Substitutions at the interface of a minibinder with a rubrerythrin subfamily protein

The binder covers a glutamate-rich helical face of its target, a rubrerythrin subfamily protein, together with nearby loops that present a tryptophan and further acidic side chains. All structures here are computed, so every effect on binding is a prediction and not a measurement.

Target sequence: MSNQQLGDFLAHSVELESEARERYLELAQAMIAHHNTDVAGFFNRMAEESRLHLEEVAEIAQDIELPGLKAWEFGWPEEESPEAVSYEAVHYRMSLRQAMLLALENERAAEKFYRSFADASSDGETRHLAAQFSAEEASHAAQLEKMLGKLPPDREHHLEEDDQPHMPE

Starting 76-residue minibinder: SERARQRAIYQKHLDLLAEIVDALLASPNPEVRAIGEAGQAKLDALALLRDGPNPPPPSELREVRYRLAKVVRENQ

In silico complex, binder last:
């Protein structure tokens, strides 16, 4: 074990992406169950992106012993991991635009988290890698913004009378 | 399978919650220990529901986990 800051950073990255993947898969299943197939497909794509990030972290960490952080030892700025999905913004008949806006918020929260981690790190390798991860999240946010700009506007009067999910199940 | 995956995720969160509850119960602060006792009861109930007809979604366990983890952090 040669660098505790780097190991701590990578452990946070694993947890962040794992939580994001779990939540997106859960949401995708809820949307499938209610026949919202376009939104389900989008959430499955987001879950796949999180899985690919986990593979990237694993490859970087293959020669690094990661700390076994306890569940209370993660330094999130909020109560939850930055890419946590709020159930208040989720409903079974949500539009693809609404789903992309939710994901965009998560990408921007992750970008901010990684930038803050870089700014707080004294280790040069950790600062560089955290800044790299921040830039990757910023790139994903930019891609979502581009996709949002290409979507047709929502048909608001068709979506105003919906059954809000209490929780995905 | 998807069912096996969901059960593994559920069990992961039960295991993490158990670690948190153990930390609460080990606190020198009696108010924190009382929260740990309530947490143990909640953990036991969630463990029983895992194999029941309508297990809670993993998101419910995550919410309990994060709430109790905050108590551990704030009392160290």
């Amino acid at each position: 074990m040669s660098n505790q800051q780097l190991g701590d950073f990578l452990a946070h990255s694993v947890e962040l992406e794992s939580e994001a993947r779990e939540r997106y898969l859960e949401l995708a299943q809820a949307m499938i169950a209610h026949h919202n197939t376009d939104v389900a497909g989008f959430f499955n794509r987001m879950a796949e992106e999180s899985r690919l990030h986990l593979e990237e972290v694993a490859e970087i960490a293959q020669d690094i012993e990661l700390p076994g952080l306890k569940a209370w030892e993660f330094g999130w700025p909020e109560e939850e991991s930055p890419e946590a999905v709020s159930y208040e913004a989720v409903h079974y008949r949500m539009s693809l635009r609404q789903a992309m806006l939710l994901a965009l918020e998560n990408e921007r929260a992750a970008e901010k988290f990684y930038r803050s981690f870089a700014d707080a790190s004294s280790d040069g390798e950790t600062r560089h890698l955290a800044a790299q991860f921040s830039a990757e999240e910023a790139s994903h946010a930019a891609q979502l913004e581009k996709m949002l700009g290409k979507l047709p506007p929502d048909r608001e009067h068709h979506l105003e009378e919906d059954d809000q999910p209490h929780m995905p199940e | 399978s998807e069912r096996a995956r969901q059960r593994a995720i559920y069990q992961k969160h039960l295991d993490l919650l158990a670690e948190i509850v153990d930390a609460l119960l080990a606190s020198p602060n009696p108010e924190v220990r009382a929260i740990g006792e309530a947490g143990q009861a909640k953990l036991d109930a969630l463990a029983l529901l895992r194999d029941g007809p309508n297990p809670p979604p993993p998101s419910e366990l995550r919410e309990v986990r994060y709430r109790l983890a905050k108590v551990v952090r704030e009392n160290q």

In this first working design, binder Lys12 and His13 (helix 1) and Arg62 and Arg65 (helix 3) meet the helical glutamates. Binder Ile20, Ala23, Ala69, Val72 and Arg73 gather around target Trp72.

The E2D/E19D/S59P/Y66F mutant is predicted to bind less avidly than the working design. Proline at binder position 59 has no amide hydrogen, which may cost the backbone hydrogen bond to target Glu26, and Phe66 lacks the hydroxyl of the tyrosine that lay against target Glu80. The candidate cannot be placed reliably, so these explanations are tentative.

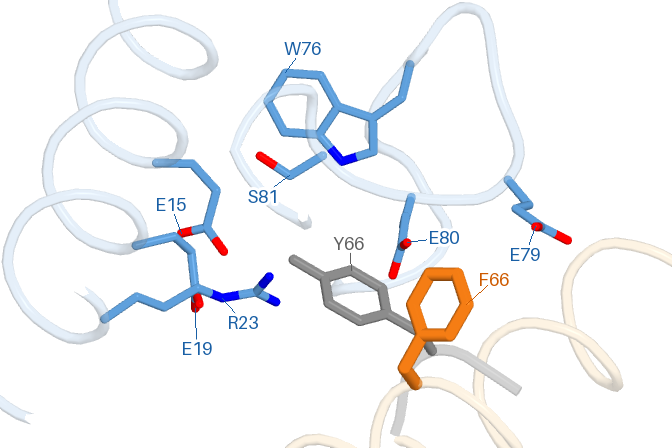
Y66F near target Glu79 and Glu80, with the old side chain gray, the new one orange and target residues blue. In every panel, a dashed line is a polar contact in that particular model; only those that persist from model to model count as bonds in the text.

Engineered into the working design, E2M/L16F/I20F/E63Q is expected to loosen binding greatly. Binder Ile20 originally rests on target Ala71 and Trp72, while Leu16 grazes that alanine. Phenyl rings on successive turns of helix 1 may crowd this loop, although no dependable complex emerges to show it.

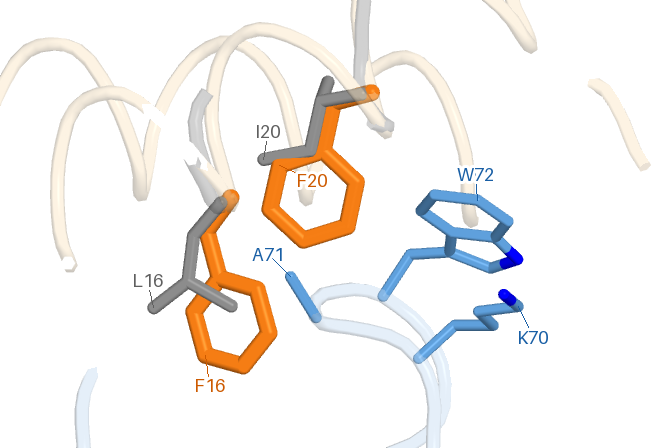
I20F/L16F laid onto the earlier design's pose, beside target Lys70, Ala71 and Trp72.

Under P58F/S59V/Y66R, interaction with the target is predicted to be disfavoured. The new helix 3 side chains still lie against target Glu26, Tyr87 and Glu80, respectively. However, position 59 loses its backbone hydrogen bond to target Glu26, and binder Arg65 its salt bridge to target Glu15, apparently without compensation.

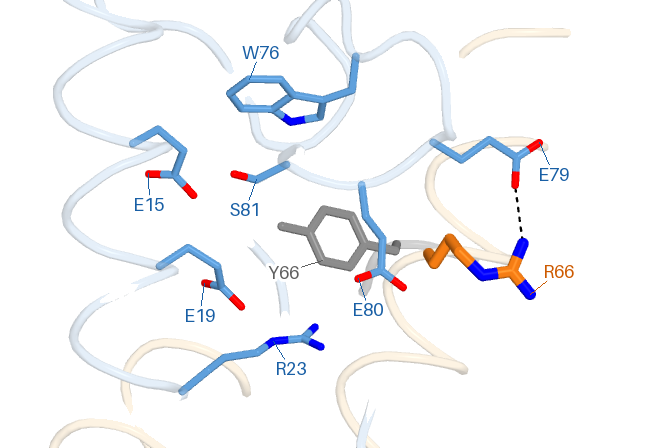
Y66R with target Glu15, Glu19, Glu79 and Glu80.

Set against the working design, E63K/R65V/R73E/Q76N is computed to bind far more weakly, with no well-defined placement. Valine cannot replace the salt bridges from binder Arg65 to target Glu15 and Glu19. R73E also exchanges a side chain lying on target Trp72 for an acid, which this acidic surface may repel.

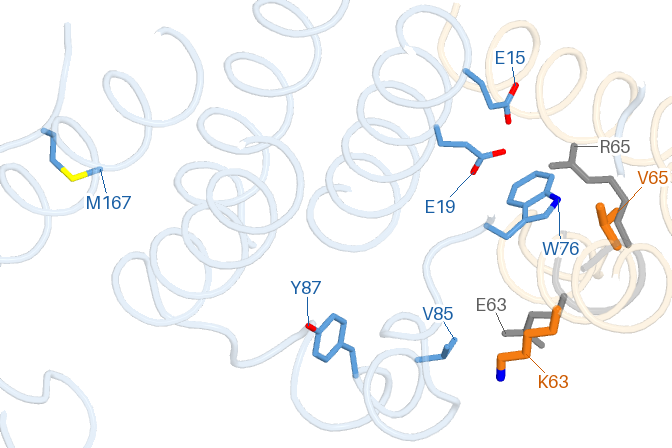
R65V/E63K with target Glu15, Glu19 and Tyr87.

Predicted affinity following R5K/E60Y decreases relative to the working design. Binder Arg5 only brushes target Leu25, and lysine gives up even that, while position 60 on helix 3 has no lasting contact in either form. The contacts do not readily explain the decline.

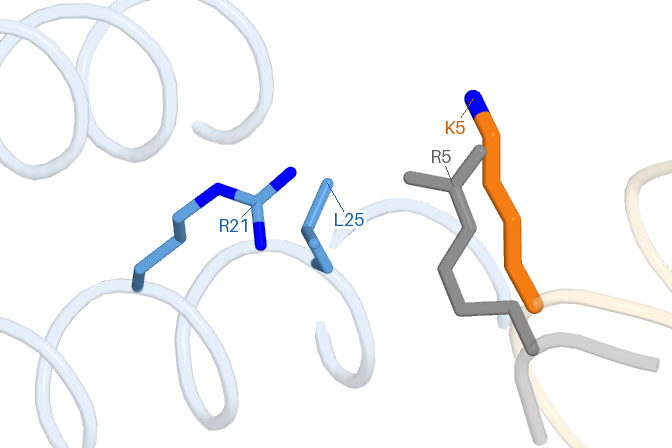
R5K beside target Arg21 and Leu25.

The E2F/R5L/I20L/A69M mutant is expected to bind far less avidly than the working design. Binder Glu2 and Arg5, near target Gln29 and Leu25, become hydrophobic, and positions 20 and 69 change shape against target Trp72. The fit around the tryptophan may suffer, but the complex is too uncertain to assign a cause.

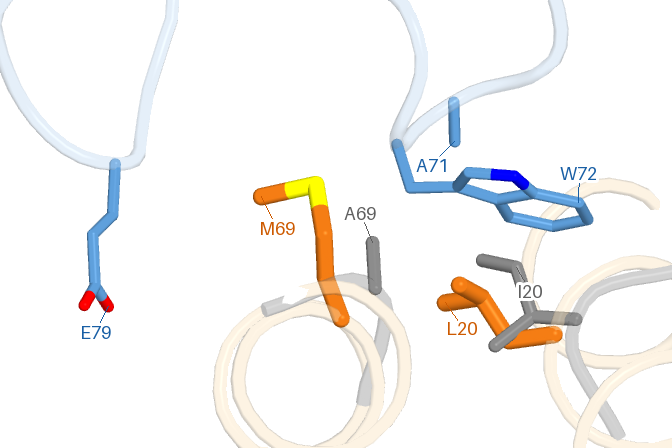
A69M/I20L with target Ala71, Trp72 and Glu79.

Introducing Q6Y/E19M/P58E/V72M into the working design sharply loosens modelled binding and leaves the binder's position unresolved. P58E puts a carboxylate where proline touched target Glu26, making repulsion plausible. The methionines at binder positions 19 and 72 could also disturb the surroundings of target Trp72.

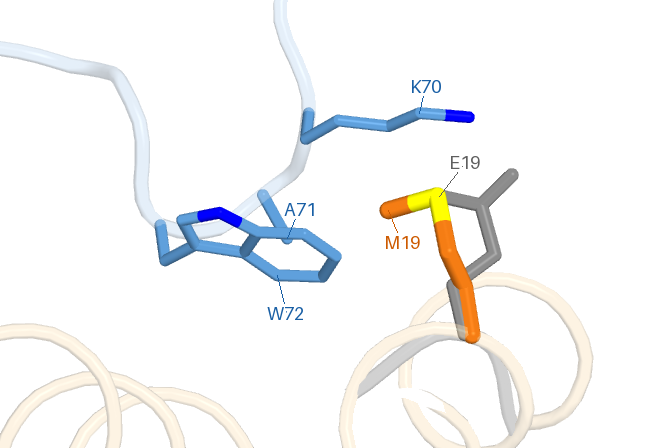
E19M superimposed on the earlier design's pose, near target Lys70, Ala71 and Trp72.

With E2Q/I20M, the predicted interaction is essentially unaffected, and the working design is retained. Binder Gln2 only grazes target Gln29, and Met20 keeps target Trp72 but leaves Ala71. Binder Ile9 and His13 shift from target Glu22 to Glu26, as binder Ser59 loses its backbone hydrogen bond. Gains and losses appear to balance.

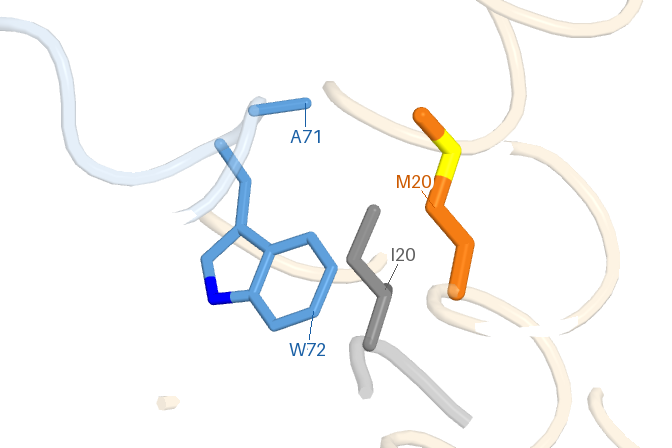
I20M beside target Ala71 and Trp72.

Compared with the working design, I20M/P58R/Y66R is predicted to bind much more weakly. Met20 was tolerated in the preceding candidate, which casts suspicion on the arginines replacing residues against target Glu26 and Glu80. No reliable arrangement is available to test this, but positive charge near acids does not seem sufficient in itself.

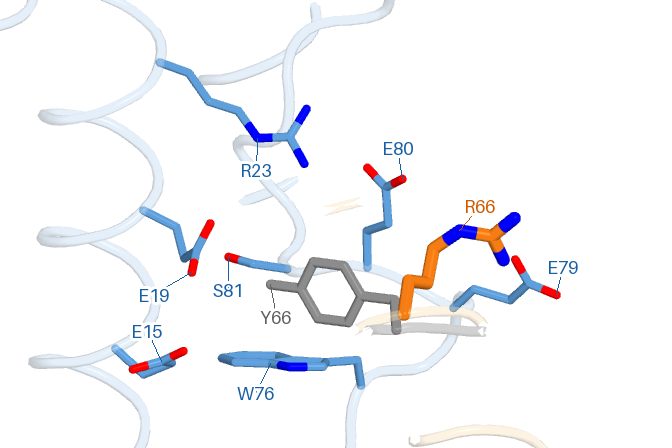
Y66R laid onto the earlier design's pose, near target Arg23, Glu79 and Glu80.

Computed affinity following H13F/I20V/P57V/P58F falls far below that of the working design, and the docking becomes uncertain. Phenylalanine cannot reproduce the hydrogen bond from binder His13 to target Glu22, and Val20 offers less surface to target Ala71 and Trp72. Removing both prolines may also relax the entry to helix 3.

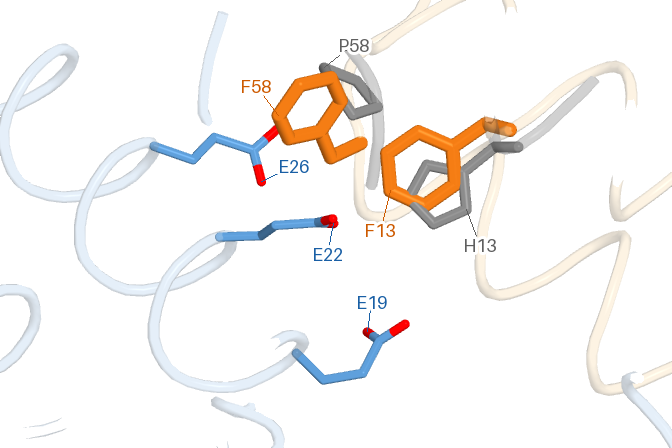
P58F/H13F overlaid on the earlier design's pose, with target Glu19, Glu22 and Glu26.

The I20L/Y66I mutant is predicted to bind less avidly than the working design. Binder Leu20 still meets target Ala71 and Trp72, and Ile66 still meets target Glu80. Binder Lys70, however, loses its salt bridge to target Glu79, suggesting an indirect cost one helical turn from position 66.

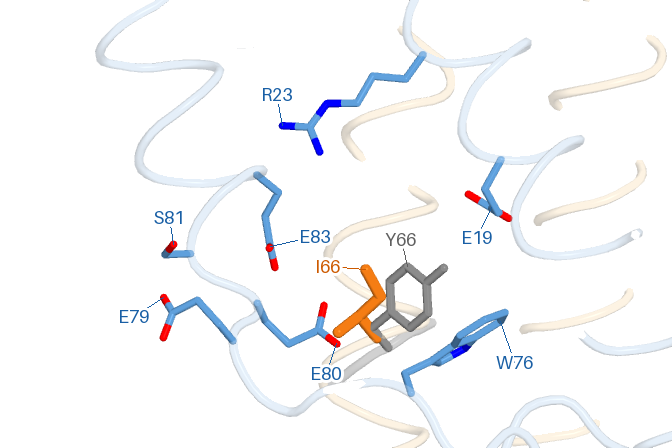
Y66I with target Trp76, Glu79 and Glu80.

Built into the working design, R65P/Y66E/K70R is expected to loosen binding severely. Proline removes the arginine that paired with target Glu15 and Glu19 and may distort helix 3, while Y66E brings an acid toward target Glu80. Both are plausible liabilities, though no trustworthy complex is obtained.

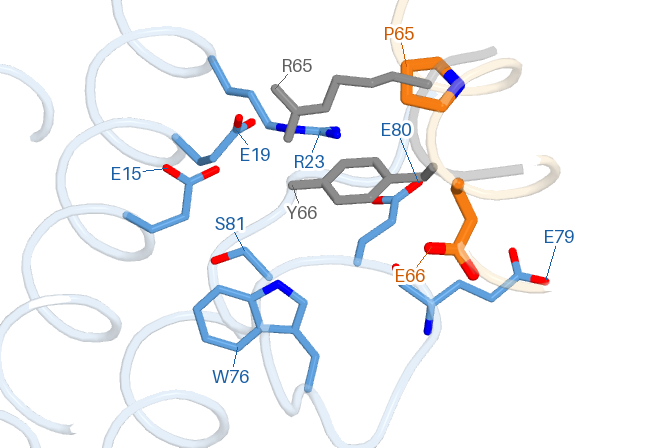
Y66E/R65P laid onto the earlier design's pose, with target Glu15, Glu19 and Glu80.

Under L16R/S59V/Y66R, interaction is predicted to be favoured, and this candidate becomes the working design. Where binder Leu16 scarcely reached target Ala71, Arg16 forms salt bridges with target Glu15 and Glu19. Binder Val59 keeps target Tyr87 but loses the backbone hydrogen bond, and Arg66 lies along target Glu79 and Glu80. Binder Lys12 and Arg73 gain bridges to target Glu19 and Glu79, respectively, as binder Arg65 and Lys70 lose theirs. Because S59V/Y66R fared worse alongside P58F, Arg16 is the likeliest contributor, its long cationic side chain suiting the neighbouring acids, but it is not tested alone.

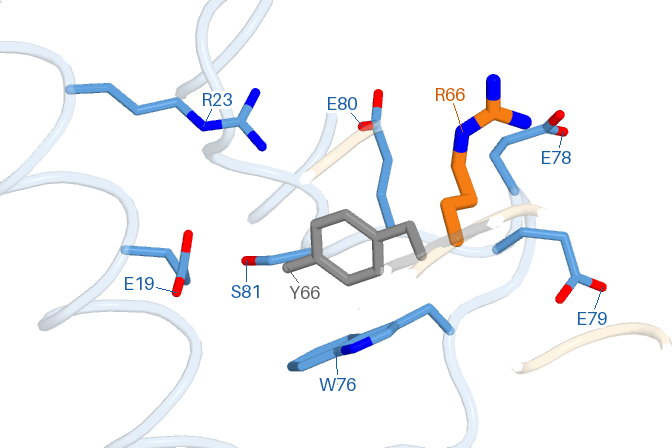
Y66R with target Glu78, Glu79 and Glu80.

Against the new working design, Q6L/A26R/P55L/P58F is computed to bind more tightly and is carried forward. Binder positions 6 and 55 previously lacked stable contacts. Now Leu6 on helix 1 covers target Glu26 and Gln29, and Leu55 in the loop meets target Gln29 and Ala30. Binder Phe58 sits more fully on target Glu26 than proline did, while binder Arg26 has no steady partner. Binder Lys12 trades its bridge to target Glu19 for a hydrogen bond to Ser18 and packing on Glu22. The gain may come from nonpolar groups covering the carbon-rich parts of polar target side chains.

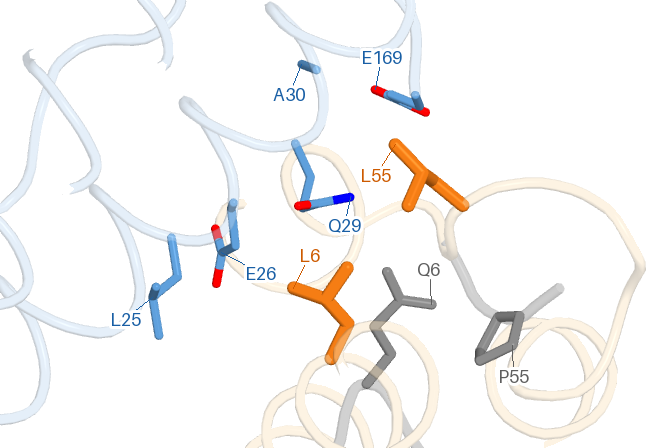
Q6L/P55L with target Glu26, Gln29 and Ala30.

Predicted affinity following H13N/F58Y increases, and both substitutions enter the working design. Binder Asn13 gives up the histidine's hydrogen bond to target Glu22 and only skims the surface, while Tyr58 stays on target Glu26. Target Glu79 now pairs with binder Arg66 and Lys70 instead of Arg73. That distant rearrangement may help, but the local contacts do not explain the improvement.

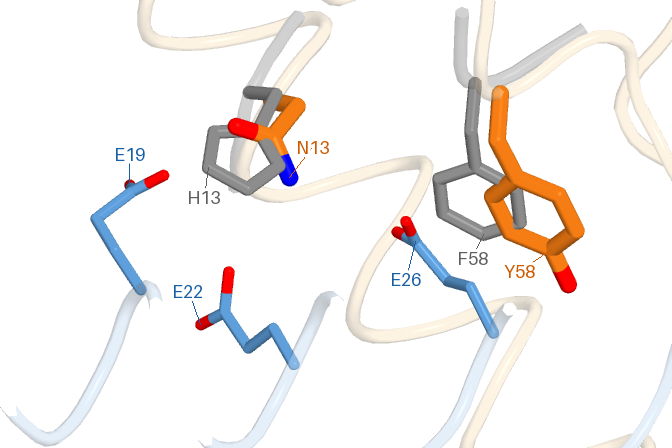
F58Y/H13N with target Glu19, Glu22 and Glu26.

The V59K/A69M/R73N mutant is expected to bind less avidly than the working design. Binder Lys59 keeps target Tyr87 and Met167, and Met69 adds packing on target Ala71 and Trp72, but Asn73 abandons that tryptophan. Although binder Arg66 gains a bridge to target Glu88, the polar links from binder Lys12, Arg16 and Glu19 to target Ser18, Glu19 and Lys70, respectively, disappear. These losses seem to outweigh the additions.

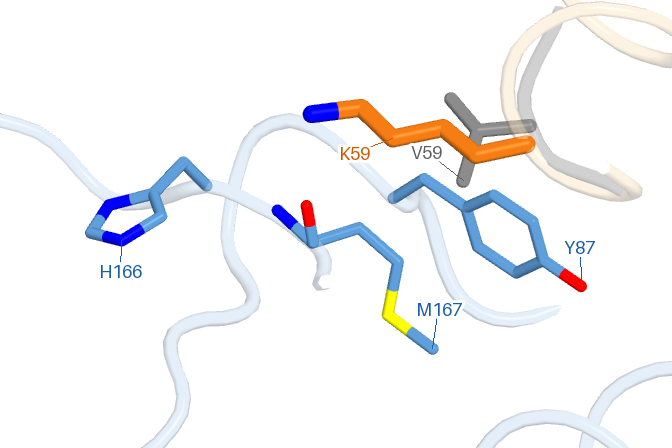
V59K with target Tyr87, His166 and Met167.

Engineered into the working design, E2K/R5E/R16G/L55R loosens predicted binding. Binder Glu5 turns a like-charge approach to target Arg21 into a salt bridge, Lys2 makes only glancing contacts, and position 55 moves from target Gln29 to Ala30. Glycine forfeits the bridges from binder Arg16 to target Glu15 and Glu19 and may destabilise helix 1. This fits an important role for Arg16 without isolating it.

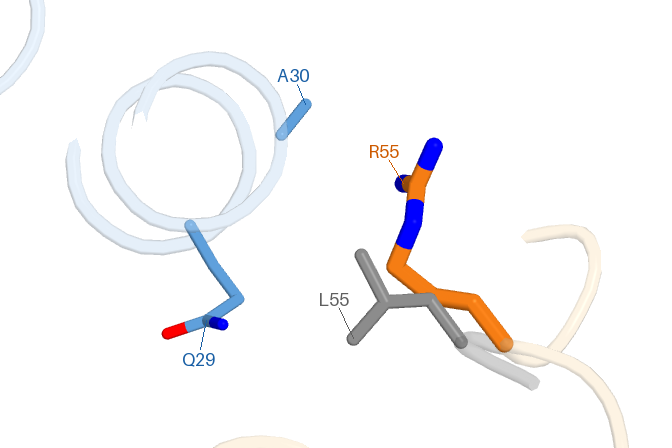
L55R beside target Gln29 and Ala30.

The best design overall carries Q6L/H13N/L16R/A26R/P55L/P58Y/S59V/Y66R. It is predicted to bind far better than the starting design, and its interface is modelled with confidence.

Final sequence: SERARLRAIYQKNLDRLAEIVDALLRSPNPEVRAIGEAGQAKLDALALLRDGPNLPPYVELREVRRRLAKVVRENQ

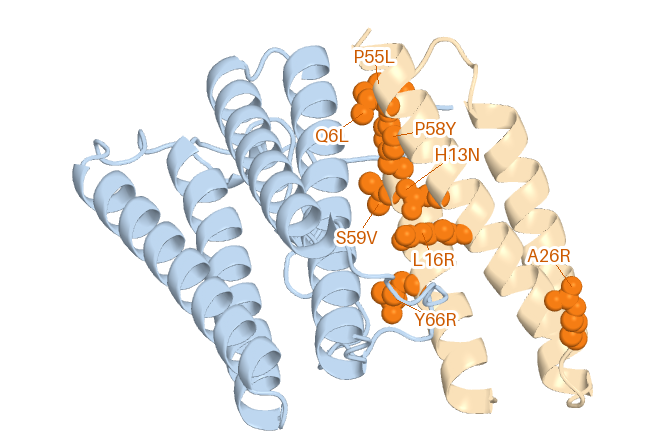
The final complex, with the target pale blue, the binder pale orange and side chains that differ from the start as orange spheres.

The predictions favour long basic side chains placed to reach the target's glutamates. Binder Lys12, Arg16, Arg62 and Arg65 (paired again in the final model) serve target Glu15, Glu19, Glu22 and Glu26, while binder Arg66 and Lys70 hold target Glu79. Binder Glu19 supplies the opposite charge for target Lys70.

Around these salt bridges, the models favour close packing: binder Ile20, Ala23, Val72 and Arg73 around target Trp72, leucines at 6 and 55 by target Gln29, an aromatic ring at 58 on target Glu26, and valine at 59 against target Tyr87 and Met167. They argue against acids at binder positions 58, 66 and 73, paired aromatics at 16 and 20, proline or glycine within the contact helices, and removal of Arg16, Arg65 or Arg73. Because every candidate combines substitutions, these preferences are inferences from groups of changes.